Student: The target is a LysR family transcriptional regulator from Pseudomonadota: MNMNSEQLELILEVIDRGNFSAAARALNRVPSAVSMAIANLEAELNLKLFKRSKNDLEPTEIALSIEPHAR

The starting antibody Fv, numbered sequentially along each chain, is: VH: QVQLQESGPGLVKPSETLSLTCTVSGGSISDSLLSWIRQPPGKGLEWIGYIDDSGKSNYNPSLRSRVTISVDTSKNQFSLKLSSVTAADTAVYYCARTDLWGYNISDPFDIWGQGTMVTVSS VL: DIQMTQSPSSLSASVGDRVTITCQASQDVDIYLNWYQQKPGKAPKLLIYDASTLQTGVPSRFSGSGSGTDFTFTISSLQPEDIATYYCQQDHGKTDTFGLGTKVDIK

The predicted pose of the binder on its target:
Amino acid sequence: MNMNSEQLELILEVIDRGNFSAAARALNRVPSAVSMAIANLEAELNLKLFKRSKNDLEPTEIALSIEPHAR
Amino acid sequence: QVQLQESGPGLVKPSETLSLTCTVSGGSISDSLLSWIRQPPGKGLEWIGYIDDSGKSNYNPSLRSRVTISVDTSKNQFSLKLSSVTAADTAVYYCARTDLWGYNISDPFDIWGQGTMVTVSS
Amino acid sequence: DIQMTQSPSSLSASVGDRVTITCQASQDVDIYLNWYQQKPGKAPKLLIYDASTLQTGVPSRFSGSGSGTDFTFTISSLQPEDIATYYCQQDHGKTDTFGLGTKVDIK
């Protein structure tokens, strides 16, 4: 629960768009910036928020538990 | 250090089923999306299909009617079955993986097996 | 189905030359484009992913660029150990496609 509004928006866009590239377009950022921001957030939290599935990202149970509070 | 090793018969008769196994070592099968790729002698690479740790798969449309890829979590293995083979199916068969926990945008094949030659001959 | 048109099919160059290989996708593949090197008798090796990102341990003389449908792979200064066949591969969506390959030789 130690996330700012920018980090919550990041998680929501990745959940909603289903991959880093689409989330990056929604956030007006380059894809590598979005993937690095997620990597840094996961490292800060010592948690995994997303797992890959053939060009998609699947939210983990932890990410799904955060989603209602971020909206 | 994830490693992949293909195994199976090197010779298959026409009309029979080609059956190969890819064994994952140095990591869990649940961390990998596994693909099968083949290369006929002197020719390019042809993607066959993939399977993920949940059993979700998709195949090359030109081969789809003859291909089954499956996973055996208890053995840390993936398999390929290609039915009704002909001489055109003679190739080196590779398994290759994508890391399911990576931060790449694409799904590259970052680890490959060494390949196994399968010859279809009477 | 997304087709990948890779060119040239082969080339010959001198040590130290700049080598350029192109791939064109039949549909927009965003940056879902990877480059592999295959030496004779060996499995392919990933060089570049995400169109332009160099894989760990790959020499900096290799580079990639492009997005959408047009992609370029460059060897800035060809070395003898770069004799190989190079493949592009798209992984946009649920099916993958390789280019036909570019054989690179030293003249």
């Amino acid at each position: 629960m130690n996330m700012n509004s920018e980090q919550l928006e990041l998680i929501l866009e990745v959940i909603d768009r289903g991959n880093f590239s689409a989330a990056a377009r929604a956030l007006n950022r380059v894809p590598s910036a979005v993937s690095m921001a997620i990597a840094n957030l996961e490292a800060e939290l010592n948690l995994k928020l997303f797992k890959r599935s053939k060009n998609d990202l699947e939210p983990t149970e932890i990410a799904l538990s955060i989603e209602p509070h971020a909206r | 250090q994830v490693q992949l090793q293909e195994s199976g018969p090197g010779l298959v008769k026409p009309s029979e089923t080609l059956s190969l196994t890819c064994t994952v070592s140095g990591g869990s099968i649940s961390d990998s999306l596994l693909s099968w790729i083949r290369q006929p002698p002197g020719k390019g690479l042809e993607w066959i299909g993939y399977i993920d740790d949940s059993g979700k798969s998709n195949y090359n449309p030109s081969l789809r009617s003859r291909v089954t890829i499956s996973v055996d979590t208890s053995k840390n293995q993936f398999s390929l079955k290609l039915s009704s083979v002909t001489a055109a199916d003679t190739a080196v068969y590779y398994c290759a993986r994508t890391d399911l926990w990576g931060y790449n945008i694409s799904d590259p094949f970052d680890i490959w097996g060494q390949g196994t030659m399968v010859t279809v001959s009477s | 189905d997304i087709q990948m048109t890779q060119s040239p099919s082969s080339l010959s160059a001198s040590v130290g030359d700049r080598v350029t290989i192109t791939c064109q996708a039949s549909q927009d593949v965003d940056i879902y484009l990877n480059w592999y090197q295959q030496k004779p008798g060996k499995a392919p090796k990933l060089l570049i992913y995400d169109a332009s990102t160099l894989q760990t341990g790959v020499p900096s003389r290799f580079s990639g660029s492009g997005s959408g449908t047009d992609f370029t792979f460059t060897i800035s200064s060809l070395q003898p150990e770069d004799i190989a066949t190079y493949y592009c591969q798209q992984d946009h969506g649920k099916t993958d496609t390789f280019g036909l390959g570019t054989k690179v030789d030293i003249k």

Tutor: All structures and binding effects here are computed rather than measured, and may be mistaken.

Student: The first mutant has heavy-chain G to I at position 102 and Y to G at 103. G102's backbone bonds to target R52, while Y103 touches target S35, I38, A39, E42 and K48. What's this likely to do to binding?

Tutor: Likely diminish it greatly. I102 meets target F20 and A39 but loses the R52 bond, and G103 keeps only a backbone bond to S35. The new packing probably cannot replace the ring's.

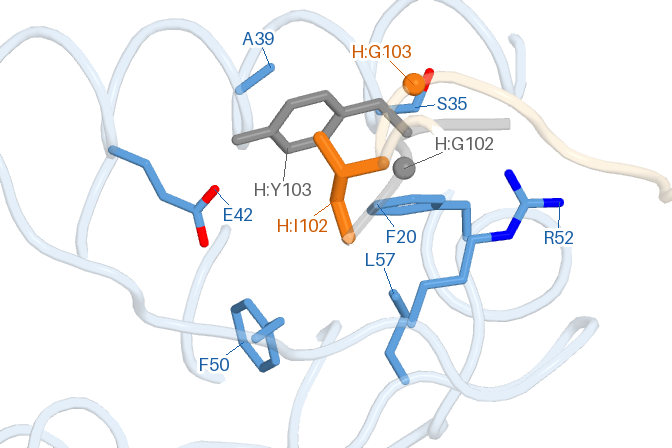
Heavy-chain G to I at 102 and Y to G at 103 near target F20, A39 and R52, with old side chains gray, new ones orange and target residues blue. Throughout, dashed lines are the polar contacts of just the one model drawn; the description keeps to bonds found in a majority of the models.

Student: Next come heavy-chain L to I at position 33, I to S at 105 and D to N at 107. L33 touches target K54, I105 packs against F20 and P31, and D107 pairs with R52. Summarise the predicted consequence.

Tutor: Sharply reduced binding, with no reliable pose. Removing a hydrophobic contact and a salt bridge together plausibly explains it.

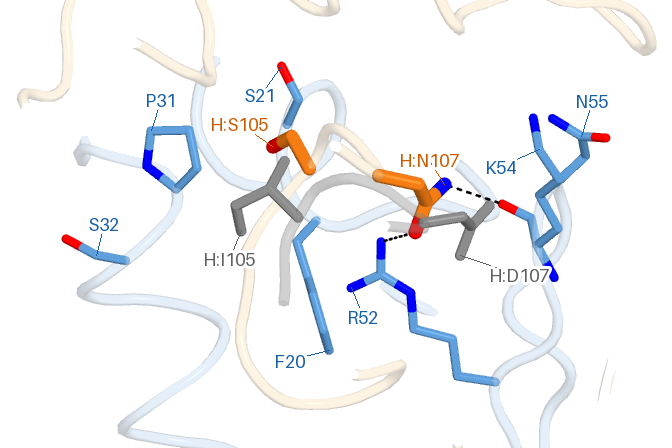
Heavy-chain I to S at 105 and D to N at 107 near target F20, P31 and R52.

Student: Take heavy-chain Y to K at position 50 and D to S at 53. Y50 rests against target K54, and D53 pairs with target K51. Is predicted binding worse or better?

Tutor: Much worse, and the placement is uncertain. Adding a positive charge and removing a negative one probably suits these target lysines poorly.

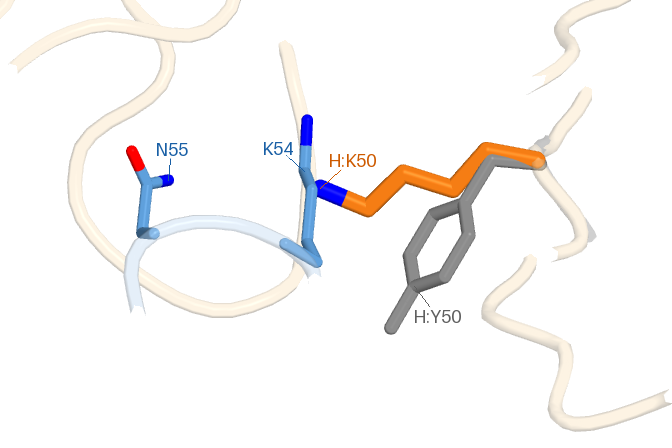
Heavy-chain Y to K at 50, overlaid on the earlier pose beside target K54 and N55.

Student: Consider heavy-chain D to Y at position 107, the partner of target R52, with light-chain D to E at 91, which has a backbone bond with target N55. Is the prediction beneficial, detrimental or neutral?

Tutor: Strongly detrimental. Y107 lies along target R52 to K54, and E91 pairs with K54. These gains apparently cannot offset losing the R52 salt bridge and light-chain Y32's packing.

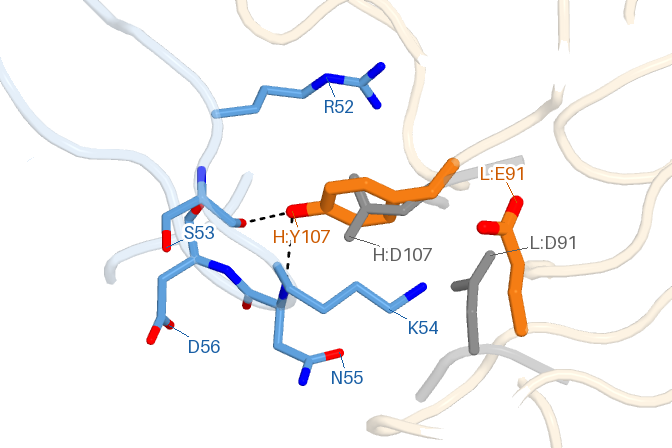
Heavy-chain D to Y at 107 and light-chain D to E at 91 near target R52, K54 and N55.

Student: Now heavy-chain Y to H at position 50, against target K54, and I to P at 105, which touches target F20, P31 and R52. Is modelled binding tighter, looser or the same?

Tutor: Far looser. H50 still touches K54, but P105 shifts to target S32. Proline lacks a backbone NH, which may explain the lost R52 bond.

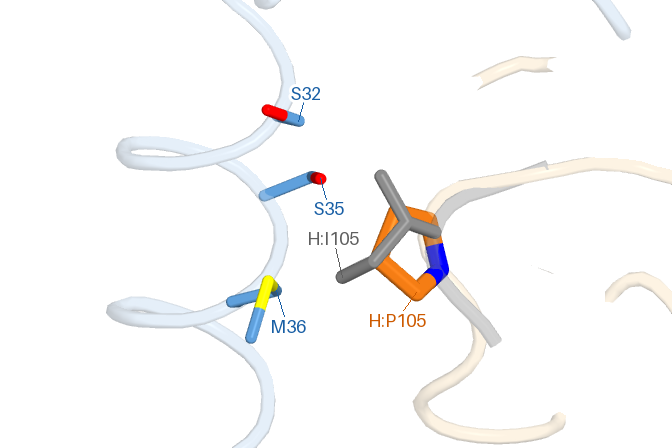
Heavy-chain I to P at 105 near target S32 and S35, with the old binder overlaid on the new pose.

Student: What's likely with heavy-chain D to I at position 53 and N to F at 104, plus light-chain K to L at 94? D53 pairs with target K51, N104's backbone bonds to R52, and K94 engages K54 and D56.

Tutor: Likely diminished binding. F104 reaches target F20, S35, A39 and F50, but its R52 bond goes, as do the K51 and D56 salt bridges. Those polar contacts seem worth more than the added packing.

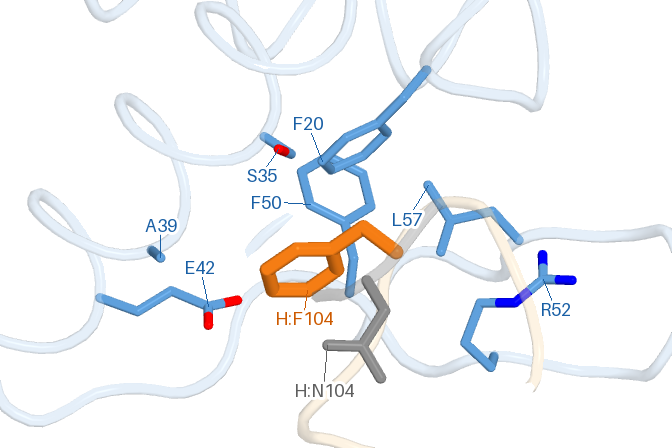
Heavy-chain N to F at 104 near target F20 and F50, with the old binder overlaid on the new pose.

Student: Summarise the prediction for heavy-chain S to E at position 30 and N to S at 104, plus light-chain G to K at 93. Their backbones bond to target K51, R52 and N55, respectively.

Tutor: Enhanced binding, so this mutant becomes the incumbent. Those bonds persist, heavy-chain K56 pairs with target E58, and heavy-chain D107 and light-chain K94 add bonds to N55. Heavy-chain Y103's bond to K48 and light-chain Y32's packing against N55 go. The gain may be indirect, and no single mutation can be credited.

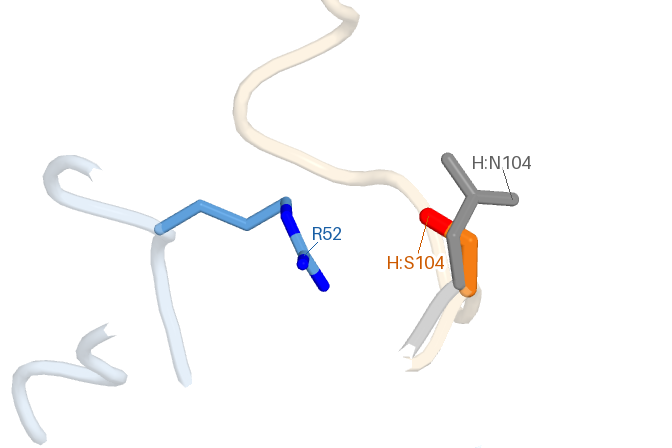
Heavy-chain N to S at 104 beside target R52.

Student: Try heavy-chain L to F at position 100 and S to W at 104. Both backbones bond to target R52, and L100 also packs against K51 and R52. Is predicted binding worse or better than the incumbent's?

Tutor: Much worse. F100 lies along target R52 to K54 and W104 reaches F20, F50 and L57, but both lose their R52 backbone bonds. The K51 salt bridge goes too, suggesting that bulk displaces the loops.

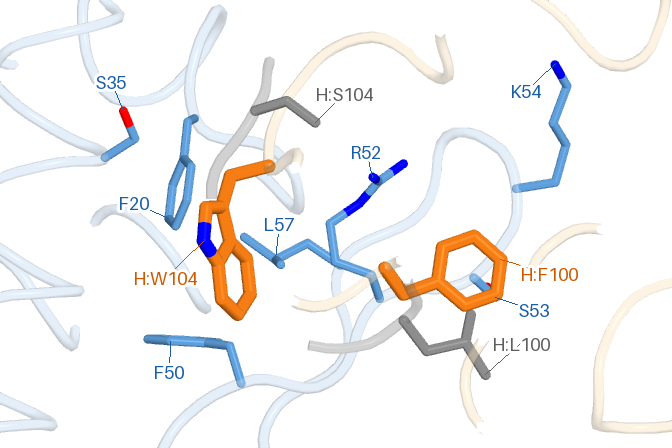
Heavy-chain L to F at 100 and S to W at 104 near target F20, F50 and R52.

Student: Label the prediction for heavy-chain D to S at positions 52 and 53, with light-chain Y to L at 32. D52 bonds to target S53, D53 pairs with K51, and Y32 grazes N19, S21 and N55.

Tutor: Detrimental. None of the replacements holds a steady contact, and light-chain D30 lets go of target S21 and R25. Losing these polar links probably loosens the interface's edges.

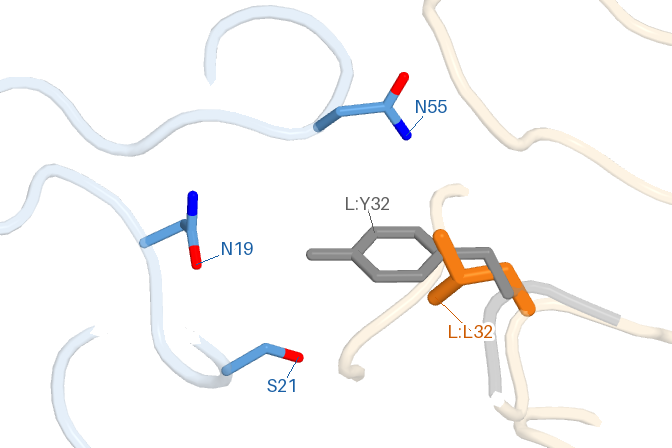
Light-chain Y to L at 32 near target N19, S21 and N55.

Student: What's the modelled verdict on heavy-chain S to D at position 104 and I to V at 105, plus light-chain Y to D at 32? S104 and I105 bond to target R52, I105 also packs against F20 and P31, and Y32 brushes S21.

Tutor: Far looser, with no dependable pose. A charge near F20 and reduced packing might be responsible, but no contacts are available to confirm that.

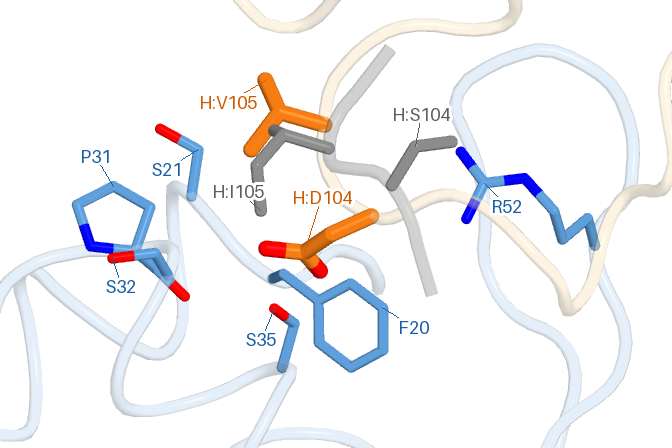
Heavy-chain S to D at 104 and I to V at 105, overlaid on the earlier pose near target F20, P31 and R52.

Student: What's likely with heavy-chain L to A at position 100, against target K51 and R52, and light-chain H to S at 92, which skims target N55?

Tutor: Likely enhanced binding, making this the incumbent. A100 keeps the K51 packing and R52 backbone bond, while S92 still only skims N55. Heavy-chain L33 moves from target K54 to R52 and S53, perhaps using freed space, though either mutation could contribute.

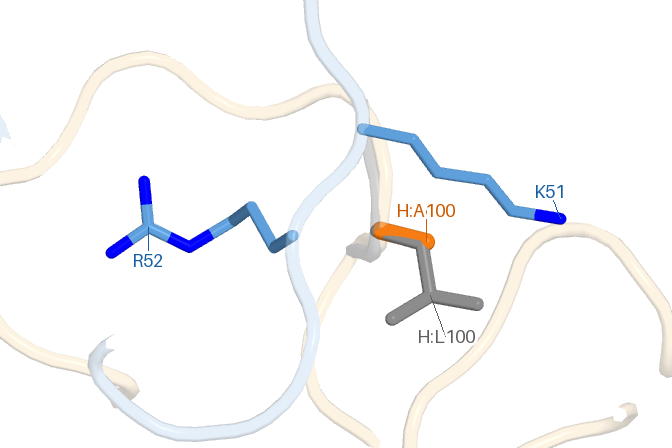
Heavy-chain L to A at 100 beside target K51 and R52.

Student: Summarise the prediction for heavy-chain K to R at position 56 and Y to F at 103. K56 now only grazes target S53, D56 and E58, while Y103 bonds to S35 and E42 and packs against A39 and E42.

Tutor: Essentially unaltered binding, so the incumbent stays. R56 bonds to target S53 and pairs with E58. F103 loses the E42 hydrogen bond but packs against I38, A39 and E42. The hydroxyl may be dispensable, or R56 may compensate.

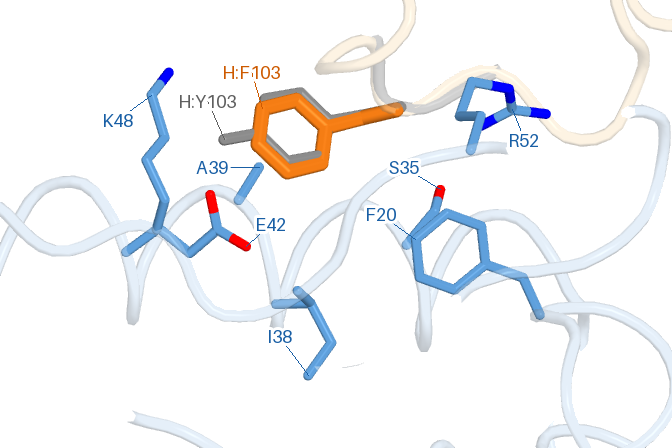
Heavy-chain Y to F at 103 near target I38, A39 and E42.

Student: Next are heavy-chain D to E at position 99 and S to V at 104, plus light-chain Y to T at 32. D99 grazes target R52, S104's backbone bonds to it, and Y32 rests on S21. Is predicted binding worse or better?

Tutor: Much worse. T32 loses S21, but E99 and V104 keep their predecessors' contacts. So little changes that the size of the drop is unexplained.

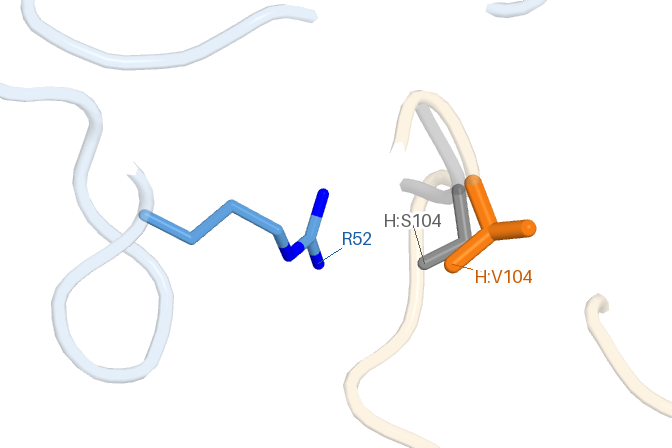
Heavy-chain S to V at 104 beside target R52.

Student: Label the prediction for heavy-chain W to S at position 101 and S to N at 104. W101 covers target K48, F50, K51 and T60, and S104 bonds to R52.

Tutor: Strongly detrimental. S101 makes only a backbone bond with K48. N104 keeps the R52 bond and was present at the start, so losing tryptophan's broad surface is the likelier cause.

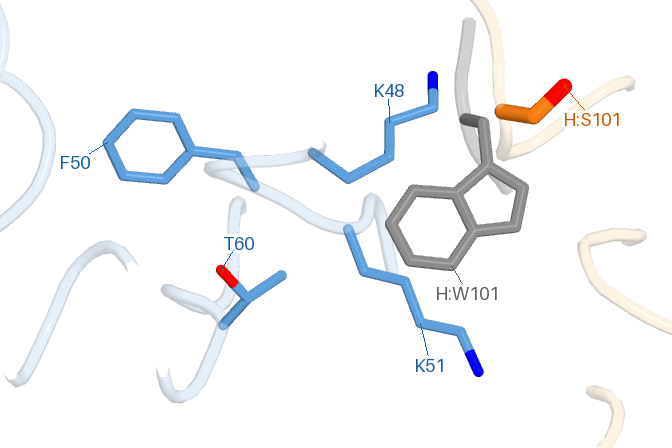
Heavy-chain W to S at 101 near target K48, F50, K51 and T60.

Student: Give the modelled verdict on heavy-chain Y to K at position 50, D to R at 53 and A to P at 100. Y50 touches target K54, D53 pairs with K51, and A100's backbone bonds to R52.

Tutor: Far looser, without a trustworthy pose. The added positive charges probably repel the target's lysines, and proline may disrupt the backbone pairing.

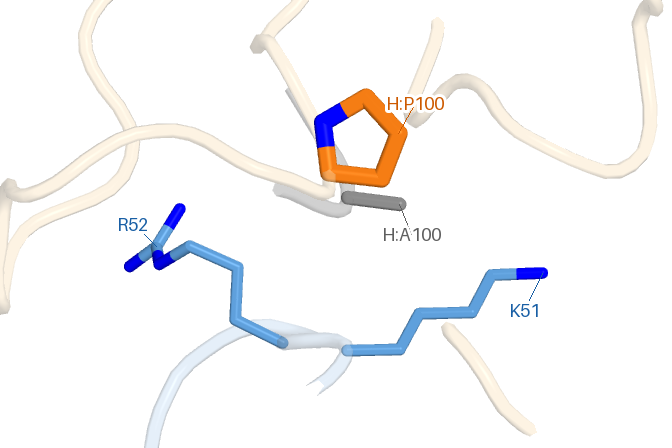
Heavy-chain A to P at 100 beside target K51 and R52.

Student: Which design comes out best?

Tutor: The incumbent carrying heavy-chain E30, A100 and S104 with light-chain S92 and K93. It has a confidently modelled interface and is predicted to bind better than the start: VH: QVQLQESGPGLVKPSETLSLTCTVSGGSIEDSLLSWIRQPPGKGLEWIGYIDDSGKSNYNPSLRSRVTISVDTSKNQFSLKLSSVTAADTAVYYCARTDAWGYSISDPFDIWGQGTMVTVSS VL: DIQMTQSPSSLSASVGDRVTITCQASQDVDIYLNWYQQKPGKAPKLLIYDASTLQTGVPSRFSGSGSGTDFTFTISSLQPEDIATYYCQQDSKKTDTFGLGTKVDIK

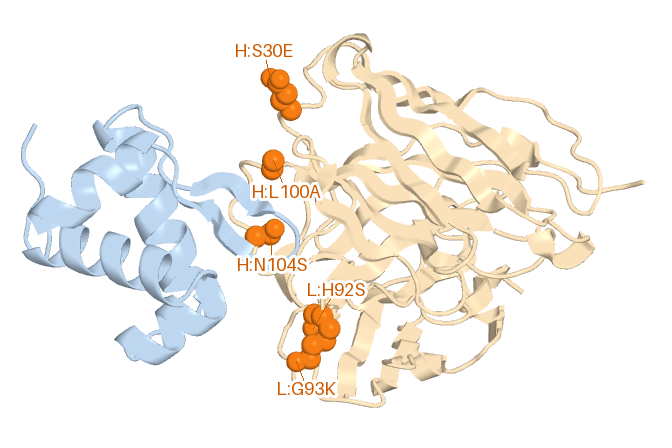
The final complex, with the target pale blue, the binder pale orange and side chains that differ from the start as orange spheres.

Student: What does this target want from a binder?

Tutor: The predictions favor a heavy-chain CDR3 that surrounds target R52 with backbone bonds, using small residues at 100, 102 and 104. Large side chains suit other positions: W101 against target F50 and its neighbours, an aromatic at 103 against A39 and E42, and I105 against F20 and P31.

They also favor complementary charges, with heavy-chain D53 facing target K51, heavy-chain D107 facing R52, light-chain D96 facing K54 and light-chain K94 facing D56. Heavy-chain Y50 and light-chain Y32 look worth keeping. Although mutations came in groups and individual blame is uncertain, the predictions argue against aromatics at heavy-chain 100 or 104, prolines in that loop, and positive charges facing target K51 and K54.